# A nanobody against an actinomycete transcriptional regulator

## The starting design

The starting design is a 125-residue nanobody for which the model finds no reliable placement on the target, a transcriptional regulator from Actinomycetes (possibly one domain of it).

Target sequence: MPRNRLAVHKARIERAVGRTRAAHAGEGYAVVRQALAEALEDEGAGRVVPQVVDHLAMQISTGRANDGGQQAP

Starting nanobody: QVQLQESGGGLVQPGGSLRLSCAASGLTSGIRMMGWFRQAPGKEREFVAMIRIKSSRIDYADSVKGRFTISRDNGKNTVYLQMDSLKPEDTAVYYCAALGLREDVDGIVVTQMSWGQGTQVTVSS

This is the structural model for those sequences.
């Protein structure tokens, strides 16, 4: 995938995850999974591998932020 | 690393019962959630039930509410799925899943999702 298209795709996923986390963090897995799938579709990120969606939904359901904002030296 | 081992699958008549077990081993102290998914032939994997380890909050798929019960063994990292009033549409390979936290070599906390190999449940006359 070209770098421009990869960056756009990543941004769409990040927006979908962010919206889902803001609205549903810590909620039951079934609610989070459905909301994430809908947010991904709304943002145009339609080809996310199901295993990744399952993982993200479990993360959001735990109420934990994705670890991308915290990096060790 | 977390390893998950399922057991308890089998063949049962409609209306029957089965109890699945999943034992977690390895680096289990970071496990936050454990649960069950299933995959029927020709279908995508679907969520069945989930339990949060710290809070013991439970979530079920609508299709199994009232018939299936998830529980865990205090003192062990084992979860169970009691399946009652089984229907032919419950026929699937059932997979145990766990979401855990671990620290990578740089000290960053990451999530890791682990899956078992699956156990076959067949509900048939």
């Amino acid at each position: 995938m070209p770098r421009n298209r990869l960056a756009v795709h990543k941004a769409r996923i990040e927006r979908a995850v962010g919206r889902t986390r803001a609205a549903h963090a810590g909620e039951g897995y079934a609610v989070v999974r459905q909301a994430l799938a809908e947010a991904l579709e709304d943002e145009g990120a339609g080809r996310v591998v199901p295993q990744v969606v399952d993982h993200l939904a479990m993360q959001i359901s735990t109420g934990r932020a994705n670890d991308g904002g915290q990096q060790a030296p | 690393q977390v390893q998950l081992q399922e057991s308890g699958g089998g063949l049962v008549q409609p209306g029957g019962s089965l109890r699945l077990s999943c034992a977690a081993s390895g680096l289990t102290s970071g496990i936050r959630m454990m649960g069950w998914f299933r995959q029927a032939p020709g279908k995508e994997r679907e969520f069945v039930a989930m339990i949060r380890i710290k809070s013991s909050r439970i979530d079920y798929a609508d299709s199994v509410k009232g018939r299936f019960t998830i529980s865990r063994d205090n003192g062990k990292n084992t979860v169970y799925l009691q399946m009652d009033s089984l229907k032919p549409e419950d026929t699937a390979v059932y997979y145990c899943a766990a979401l855990g936290l671990r620290e990578d070599v740089d000290g960053i906390v990451v999530t890791q999702m682990s899956w078992g190999q699956g156990t076959q449940v067949t509900v048939s006359s």

Each reported effect rests on how a predicted interface scores, so structures and outcomes alike are computed, not measured. Numbering is sequential along each chain and follows no antibody scheme. Every step edits the nanobody and is compared with the incumbent, the best design up to that point.

## CDR3 and the other binding loops

Step 1 combines M33Q in CDR1, R57K in CDR2, and T111S and M113L in CDR3, and scores about level with the starting design. Only the glutamine changes polarity much, while the other edits keep a positive charge, a hydroxyl and a hydrophobic chain. Neither design docks convincingly, so no contacts can be compared, and the edits are dropped.

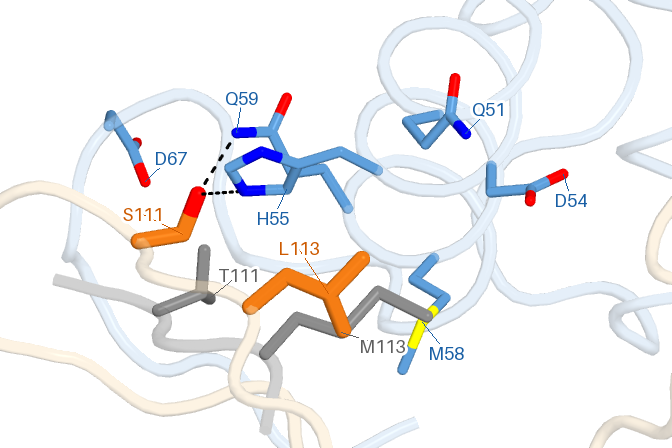
T111S and M113L near target Asp54, His55, Met58 and Gln59, with old side chains in gray, new ones in orange and target residues in blue. Only one of the repeated predictions is pictured each time, with dashes for its possible hydrogen bonds; the text goes by what most predictions agree on, which may be fewer bonds.

With D106G and Q112T, both in CDR3, step 2 leaves computed binding essentially unchanged. Removing a negative charge and shortening a polar side chain still yields no defined complex, and the starting design remains the incumbent.

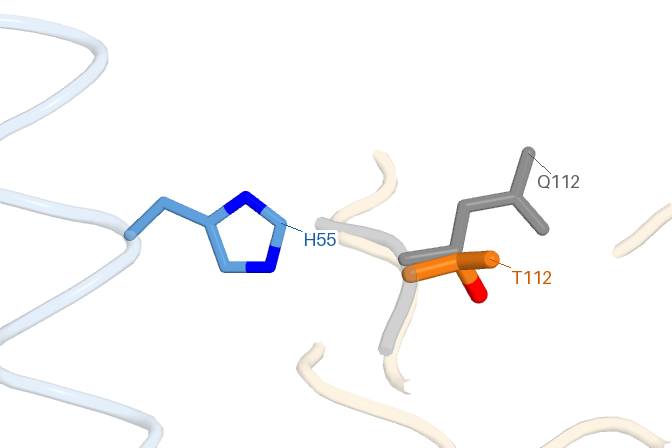
Q112T beside target His55.

Step 3 makes the CDR3 edits L99M and V109L, which are expected to hurt. Each trades one hydrophobic side chain for a longer one. With placement uncertain before and after, contacts cannot explain the decline, and neither edit is kept.

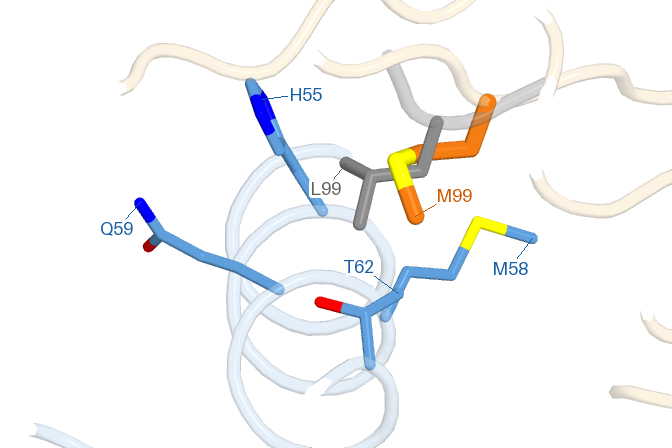
L99M with target His55, Met58, Gln59 and Thr62.

The single CDR3 edit M113T in step 4 is predicted to strengthen binding. A well-defined complex appears, in which the nanobody's Thr113 hydrogen-bonds to target His55 and rests against His55 and Met58, on one face of a helix. Threonine offers a hydroxyl for the imidazole and a methyl for nonpolar contact. That combination plausibly explains the gain, since methionine and the leucine of step 1 lack the hydroxyl. This design becomes the incumbent.

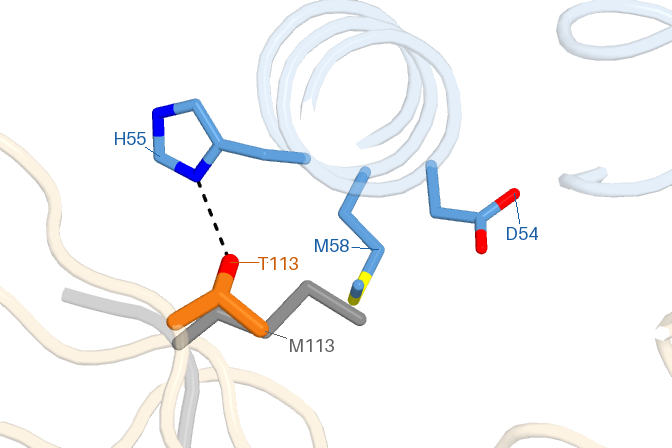
M113T with target Asp54, His55 and Met58.

## CDR2 and CDR3 on the target's loop and helix

Step 5 joins R52K in CDR2 to L99F, T111V and T113I in CDR3, and computed binding goes down sharply. In the incumbent, Arg52 hydrogen-bonds to the backbone of target Gly26, Glu27 and Ser61 and to the Ser61 side chain, while Leu99 lies against target Met58. Thr111 bonds to target His55 and Gln59, and Thr113 to His55. The variant has no dependable pose. Valine and isoleucine remove both hydroxyls facing the helix, a likely cost, although four simultaneous edits leave the cause open. The set is discarded.

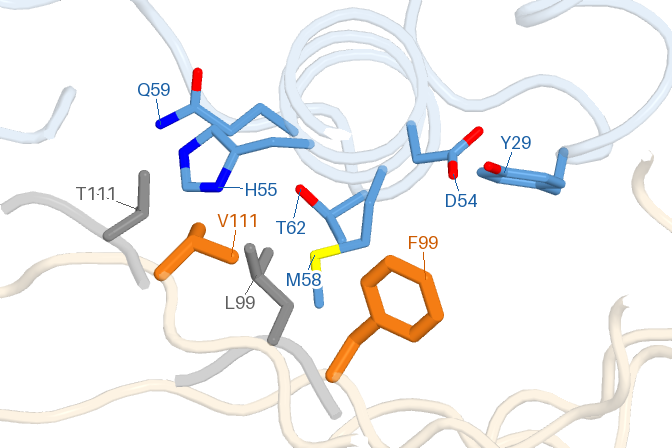
T111V and L99F with target Tyr29, Asp54, His55, Met58, Gln59 and Thr62.

R52F alone, in step 6, scores far below the incumbent and is rejected. The defined placement is lost. Arginine can donate hydrogen bonds in several directions, which suits the backbone of the target's Gly26–Glu27 loop and nearby Ser61. A phenyl ring donates none, suggesting that this CDR2 position needs a polar tip more than bulk.

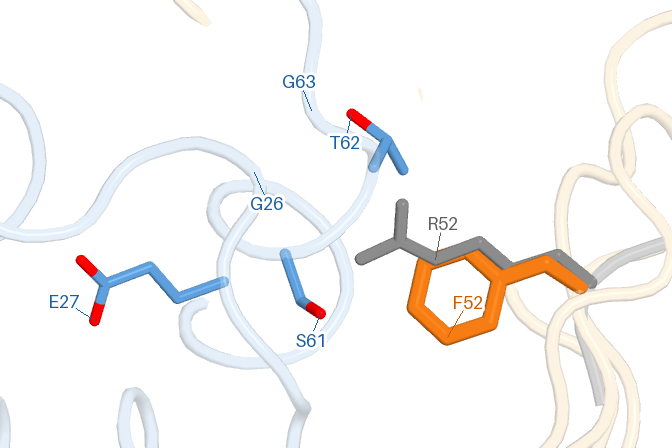
R52F laid onto the incumbent's pose, near target Gly26, Glu27, Ser61, Thr62 and Gly63.

Step 7 pairs M50V and D59W in CDR2 and is expected to reduce affinity greatly. The incumbent's Met50 touches both Tyr29 and Met58 of the target, and its Asp59 sits against target Gly28. The variant no longer settles on the site. Valine may be too short to span the hydrophobic pair, or tryptophan too large for the close approach to glycine. Neither is tested alone, and neither is retained.

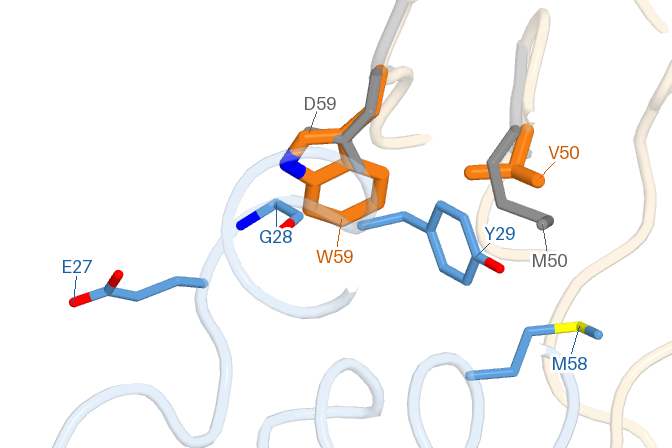
D59W and M50V laid onto the incumbent's pose, near target Glu27, Gly28, Tyr29 and Met58.

In step 8, M33V in CDR1, R52K and R57A in CDR2, and L99N in CDR3 together make no appreciable difference to predicted binding. The nanobody shifts, and Val33 keeps the methionine's contact with target Thr62 but loses Met58. Lys52 retains the bonds to the Gly26 and Ser61 backbone, Ala57 gives up the arginine's bond to Gly26, and Asn99 meets Met58 as leucine did. Elsewhere, the nanobody's Ala97 reaches Met58 and its Trp115 leaves target Asp54.

Lysine at 52 is therefore tolerated in this setting, probably because it still donates hydrogen bonds, and it is unlikely to explain step 5 by itself. The incumbent stands.

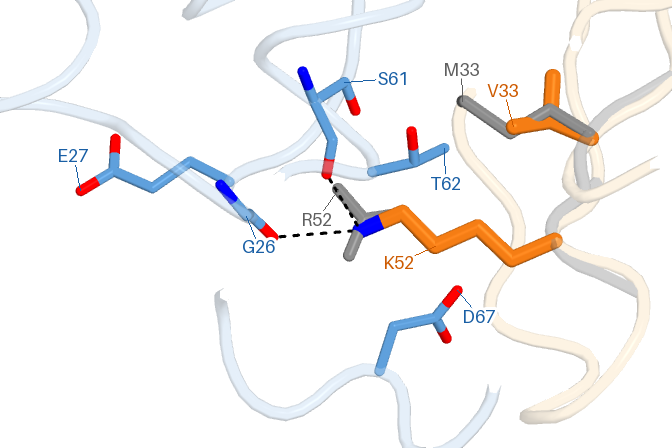
R52K and M33V, with the old binder laid onto the new pose, near target Gly26, Glu27, Ser61, Thr62 and Asp67.

## The helix face from His55 to Thr62

Step 9 introduces M33Q in CDR1 and L99Y in CDR3, and scores above the incumbent. Where Leu99 touched only target Met58, Tyr99 lies across His55, Met58, Gln59 and Thr62. A broad ring with a polar edge suits this partly polar surface. Gln33 stays against Thr62 and trades the methionine's Met58 contact for a hydrogen bond to Ser61.

The pose moves, costing Arg52 its bond to the Ser61 side chain, Thr113 its packing against His55, and Trp115 its contact with Asp54. Both edits are carried forward. Their shares of the gain are unknown, and M33Q brought no evident benefit among the edits of step 1.

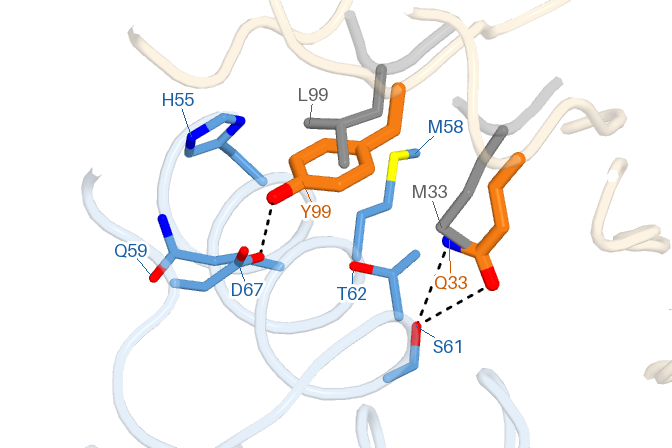
L99Y and M33Q with target His55, Met58, Gln59, Ser61, Thr62 and Asp67.

T111S, the only edit in step 10, is expected neither to help nor to hurt. Serine at this CDR3 position makes the same hydrogen bonds to target His55 and Gln59 as threonine. The hydroxyl appears to be the working part and the methyl dispensable. The incumbent keeps Thr111.

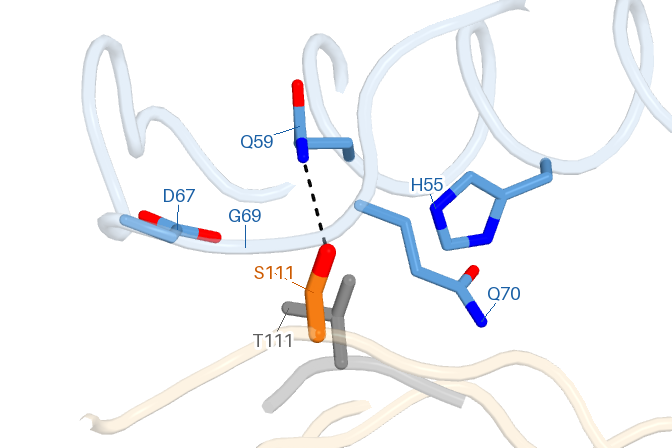
T111S with target His55, Gln59, Asp67, Gly69 and Gln70.

Step 11 applies Q33M and Y99D, which are predicted to weaken binding severely. The Gln33 bond to target Ser61 and the tyrosine's coverage of the helix are removed, and no reliable complex remains. Met33 was compatible with a defined pose earlier, so suspicion falls mainly on Asp99. Placing a charge against target Met58 is probably costly, whereas neutral asparagine was tolerated in step 8. The variant is set aside.

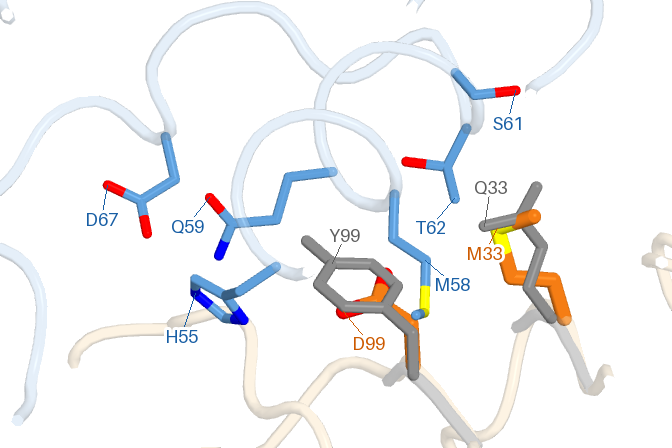
Y99D and Q33M with target His55, Met58, Gln59, Ser61, Thr62 and Asp67.

For step 12, R52L and D59Y in CDR2 accompany Y99Q and T111V in CDR3, and the result scores well below the incumbent, by a wide margin. Leucine cannot reproduce the backbone bonds of Arg52, nor valine the bonds of Thr111 to target His55 and Gln59. Tyrosine replaces an Asp59 that now bonds to the target's Tyr29 backbone, and glutamine removes the ring from the helix face. Any of these could account for the loss of a defined pose, and none is kept.

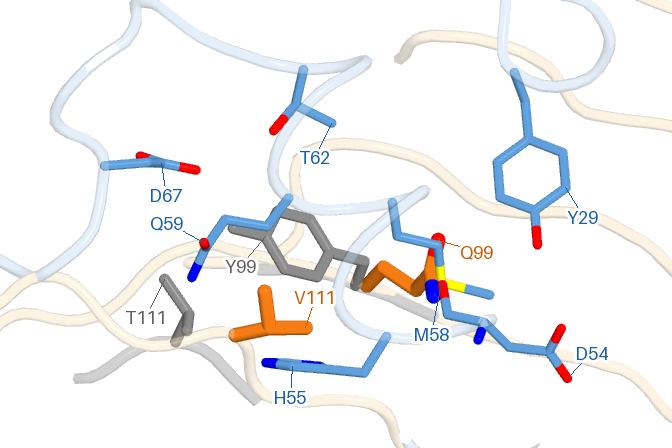
Y99Q and T111V laid onto the incumbent's pose, near target Tyr29, Asp54, His55, Met58, Gln59 and Thr62.

After R57M in CDR2 and Y99W in CDR3, in step 13, computed binding drops steeply. Arg57 had rested against target Glu27 and Tyr99 along the helix, but the variant cannot be placed with any certainty. The larger indole may not fit where tyrosine does. Losing the positive charge beside Glu27 may also contribute, although step 8 tolerated alanine at 57. The incumbent is unchanged.

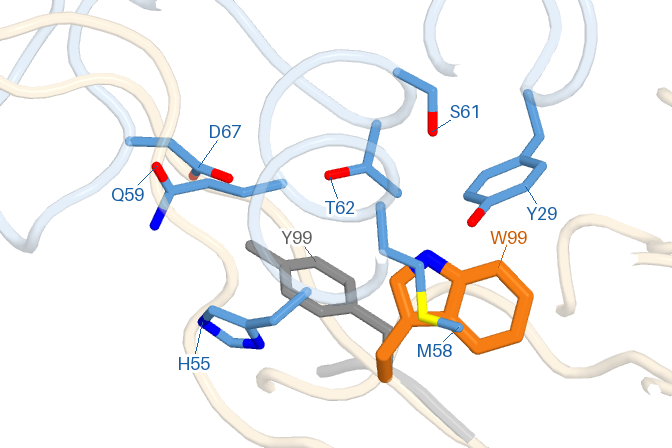
Y99W laid onto the incumbent's pose, near target Tyr29, His55, Met58, Gln59, Ser61 and Thr62.

## The interface rim and the target's C-terminal tail

Step 14 combines S55D in CDR2 with V109P, V110I and T111S in CDR3, and is expected to enhance affinity. The nanobody's position 55 has no consistent target contact before or after. Pro109 now grazes target Gly68 and Gln70, and Ile110 brushes Gln70, where the valines made no lasting contact. Ser111 keeps the bonds to His55 and Gln59 and adds backbone-to-backbone bonds with target Gln70 and Ala72.

As the pose adjusts, Gln33 exchanges packing against Thr62 for a hydrogen bond to it. Arg52 comes to rest on Thr62 and releases the Glu27 backbone. Since T111S alone was neutral, the gain seems to need the other edits, perhaps because proline stiffens CDR3 beside the target's tail. All four enter the incumbent.

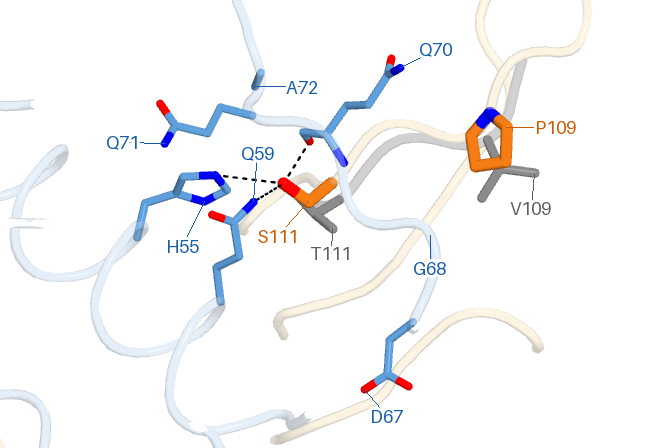
T111S and V109P with target His55, Gln59, Asp67, Gly68, Gln70, Gln71 and Ala72.

Step 15 makes R52A and R57Y in CDR2 and S111T and Q112D in CDR3, and is predicted to weaken binding greatly. Both arginines had bonded to the target's Gly26 backbone, with Arg52 also reaching Ser61 and Thr62, and Arg57 touching Glu27. Gln112 had only skimmed His55, and threonine at 111 served in earlier incumbents. Removing the two arginines is thus the likeliest reason that the nanobody loses its placement, though this is not isolated. The edits are abandoned.

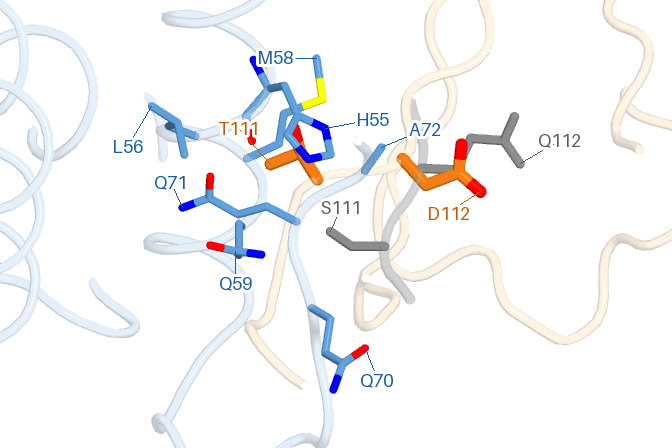
S111T and Q112D laid onto the incumbent's pose, near target His55, Met58, Gln59, Gln70 and Ala72.

With I58T in CDR2 and G100W in CDR3, in step 16, computed binding goes up. Neither position contacts the target consistently, before or after. The one addition is a hydrogen bond from the nanobody's Asp59 to the backbone of target Ala30. The edits may reshape or steady their loops, but the contacts do not establish a cause. Both are kept.

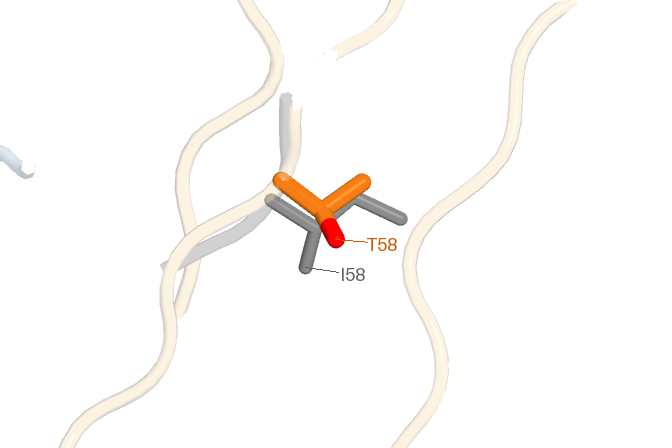
I58T, with no target residue close enough to be drawn.

## The resulting complex

The step 16 design is the best overall, scoring far above the start with a confidently predicted interface. It carries M33Q, S55D, I58T, L99Y, G100W, V109P, V110I, T111S and M113T.

Final nanobody: QVQLQESGGGLVQPGGSLRLSCAASGLTSGIRQMGWFRQAPGKEREFVAMIRIKDSRTDYADSVKGRFTISRDNGKNTVYLQMDSLKPEDTAVYYCAAYWLREDVDGIPISQTSWGQGTQVTVSS

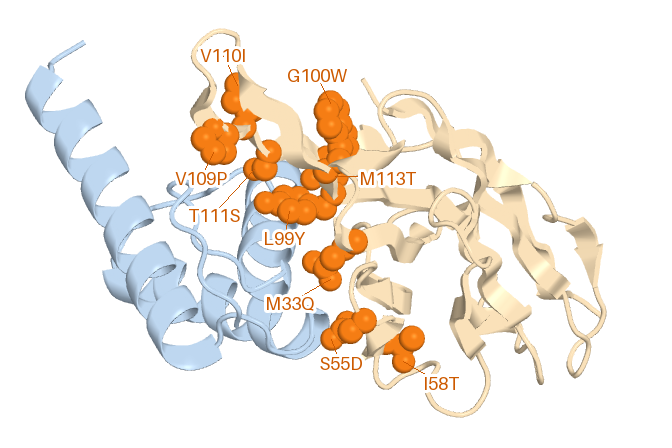
The whole final complex, with the target in pale blue, the binder in pale orange and the side chains that differ from the start as orange spheres.

## What the target favors

The predictions favor a binder that covers target Met58 and Tyr29 with nonpolar side chains and surrounds them with hydrogen bonds. The nanobody's Met50 and framework Phe37 touch both residues, while Phe47 meets Tyr29 and Ala30, and Trp115 meets Met58. Framework Arg45 adds a salt bridge to target Asp54.

Along the helix, the favored binder residues are threonine at 113 for His55, the only gain traced to a single edit, and serine or threonine at 111 for His55 and Gln59. Tyrosine at 99 covers the helix face, and glutamine at 33 bonds to Ser61, Thr62 and the Met58 backbone.

In CDR2, the models favor a long, positively charged hydrogen-bond donor at 52, where arginine ends up against target Thr62. Arg57 then holds the Gly26–Glu27 backbone, and Asp59 that of Tyr29 and Ala30. The backbone bonds from Ser111 to the target's tail do not persist in the final model, so they seem a less dependable anchor.

The clearest edit to avoid is phenylalanine at 52. Evidence from combined edits also argues against other nonpolar residues there, losing the hydroxyls at 111 and 113, aspartate or tryptophan at 99, large aromatics at 59, and shortening Met50. The binder's Arg32 touches Thr62 but lies near the like charge of target Arg64, a possible liability that remains untested.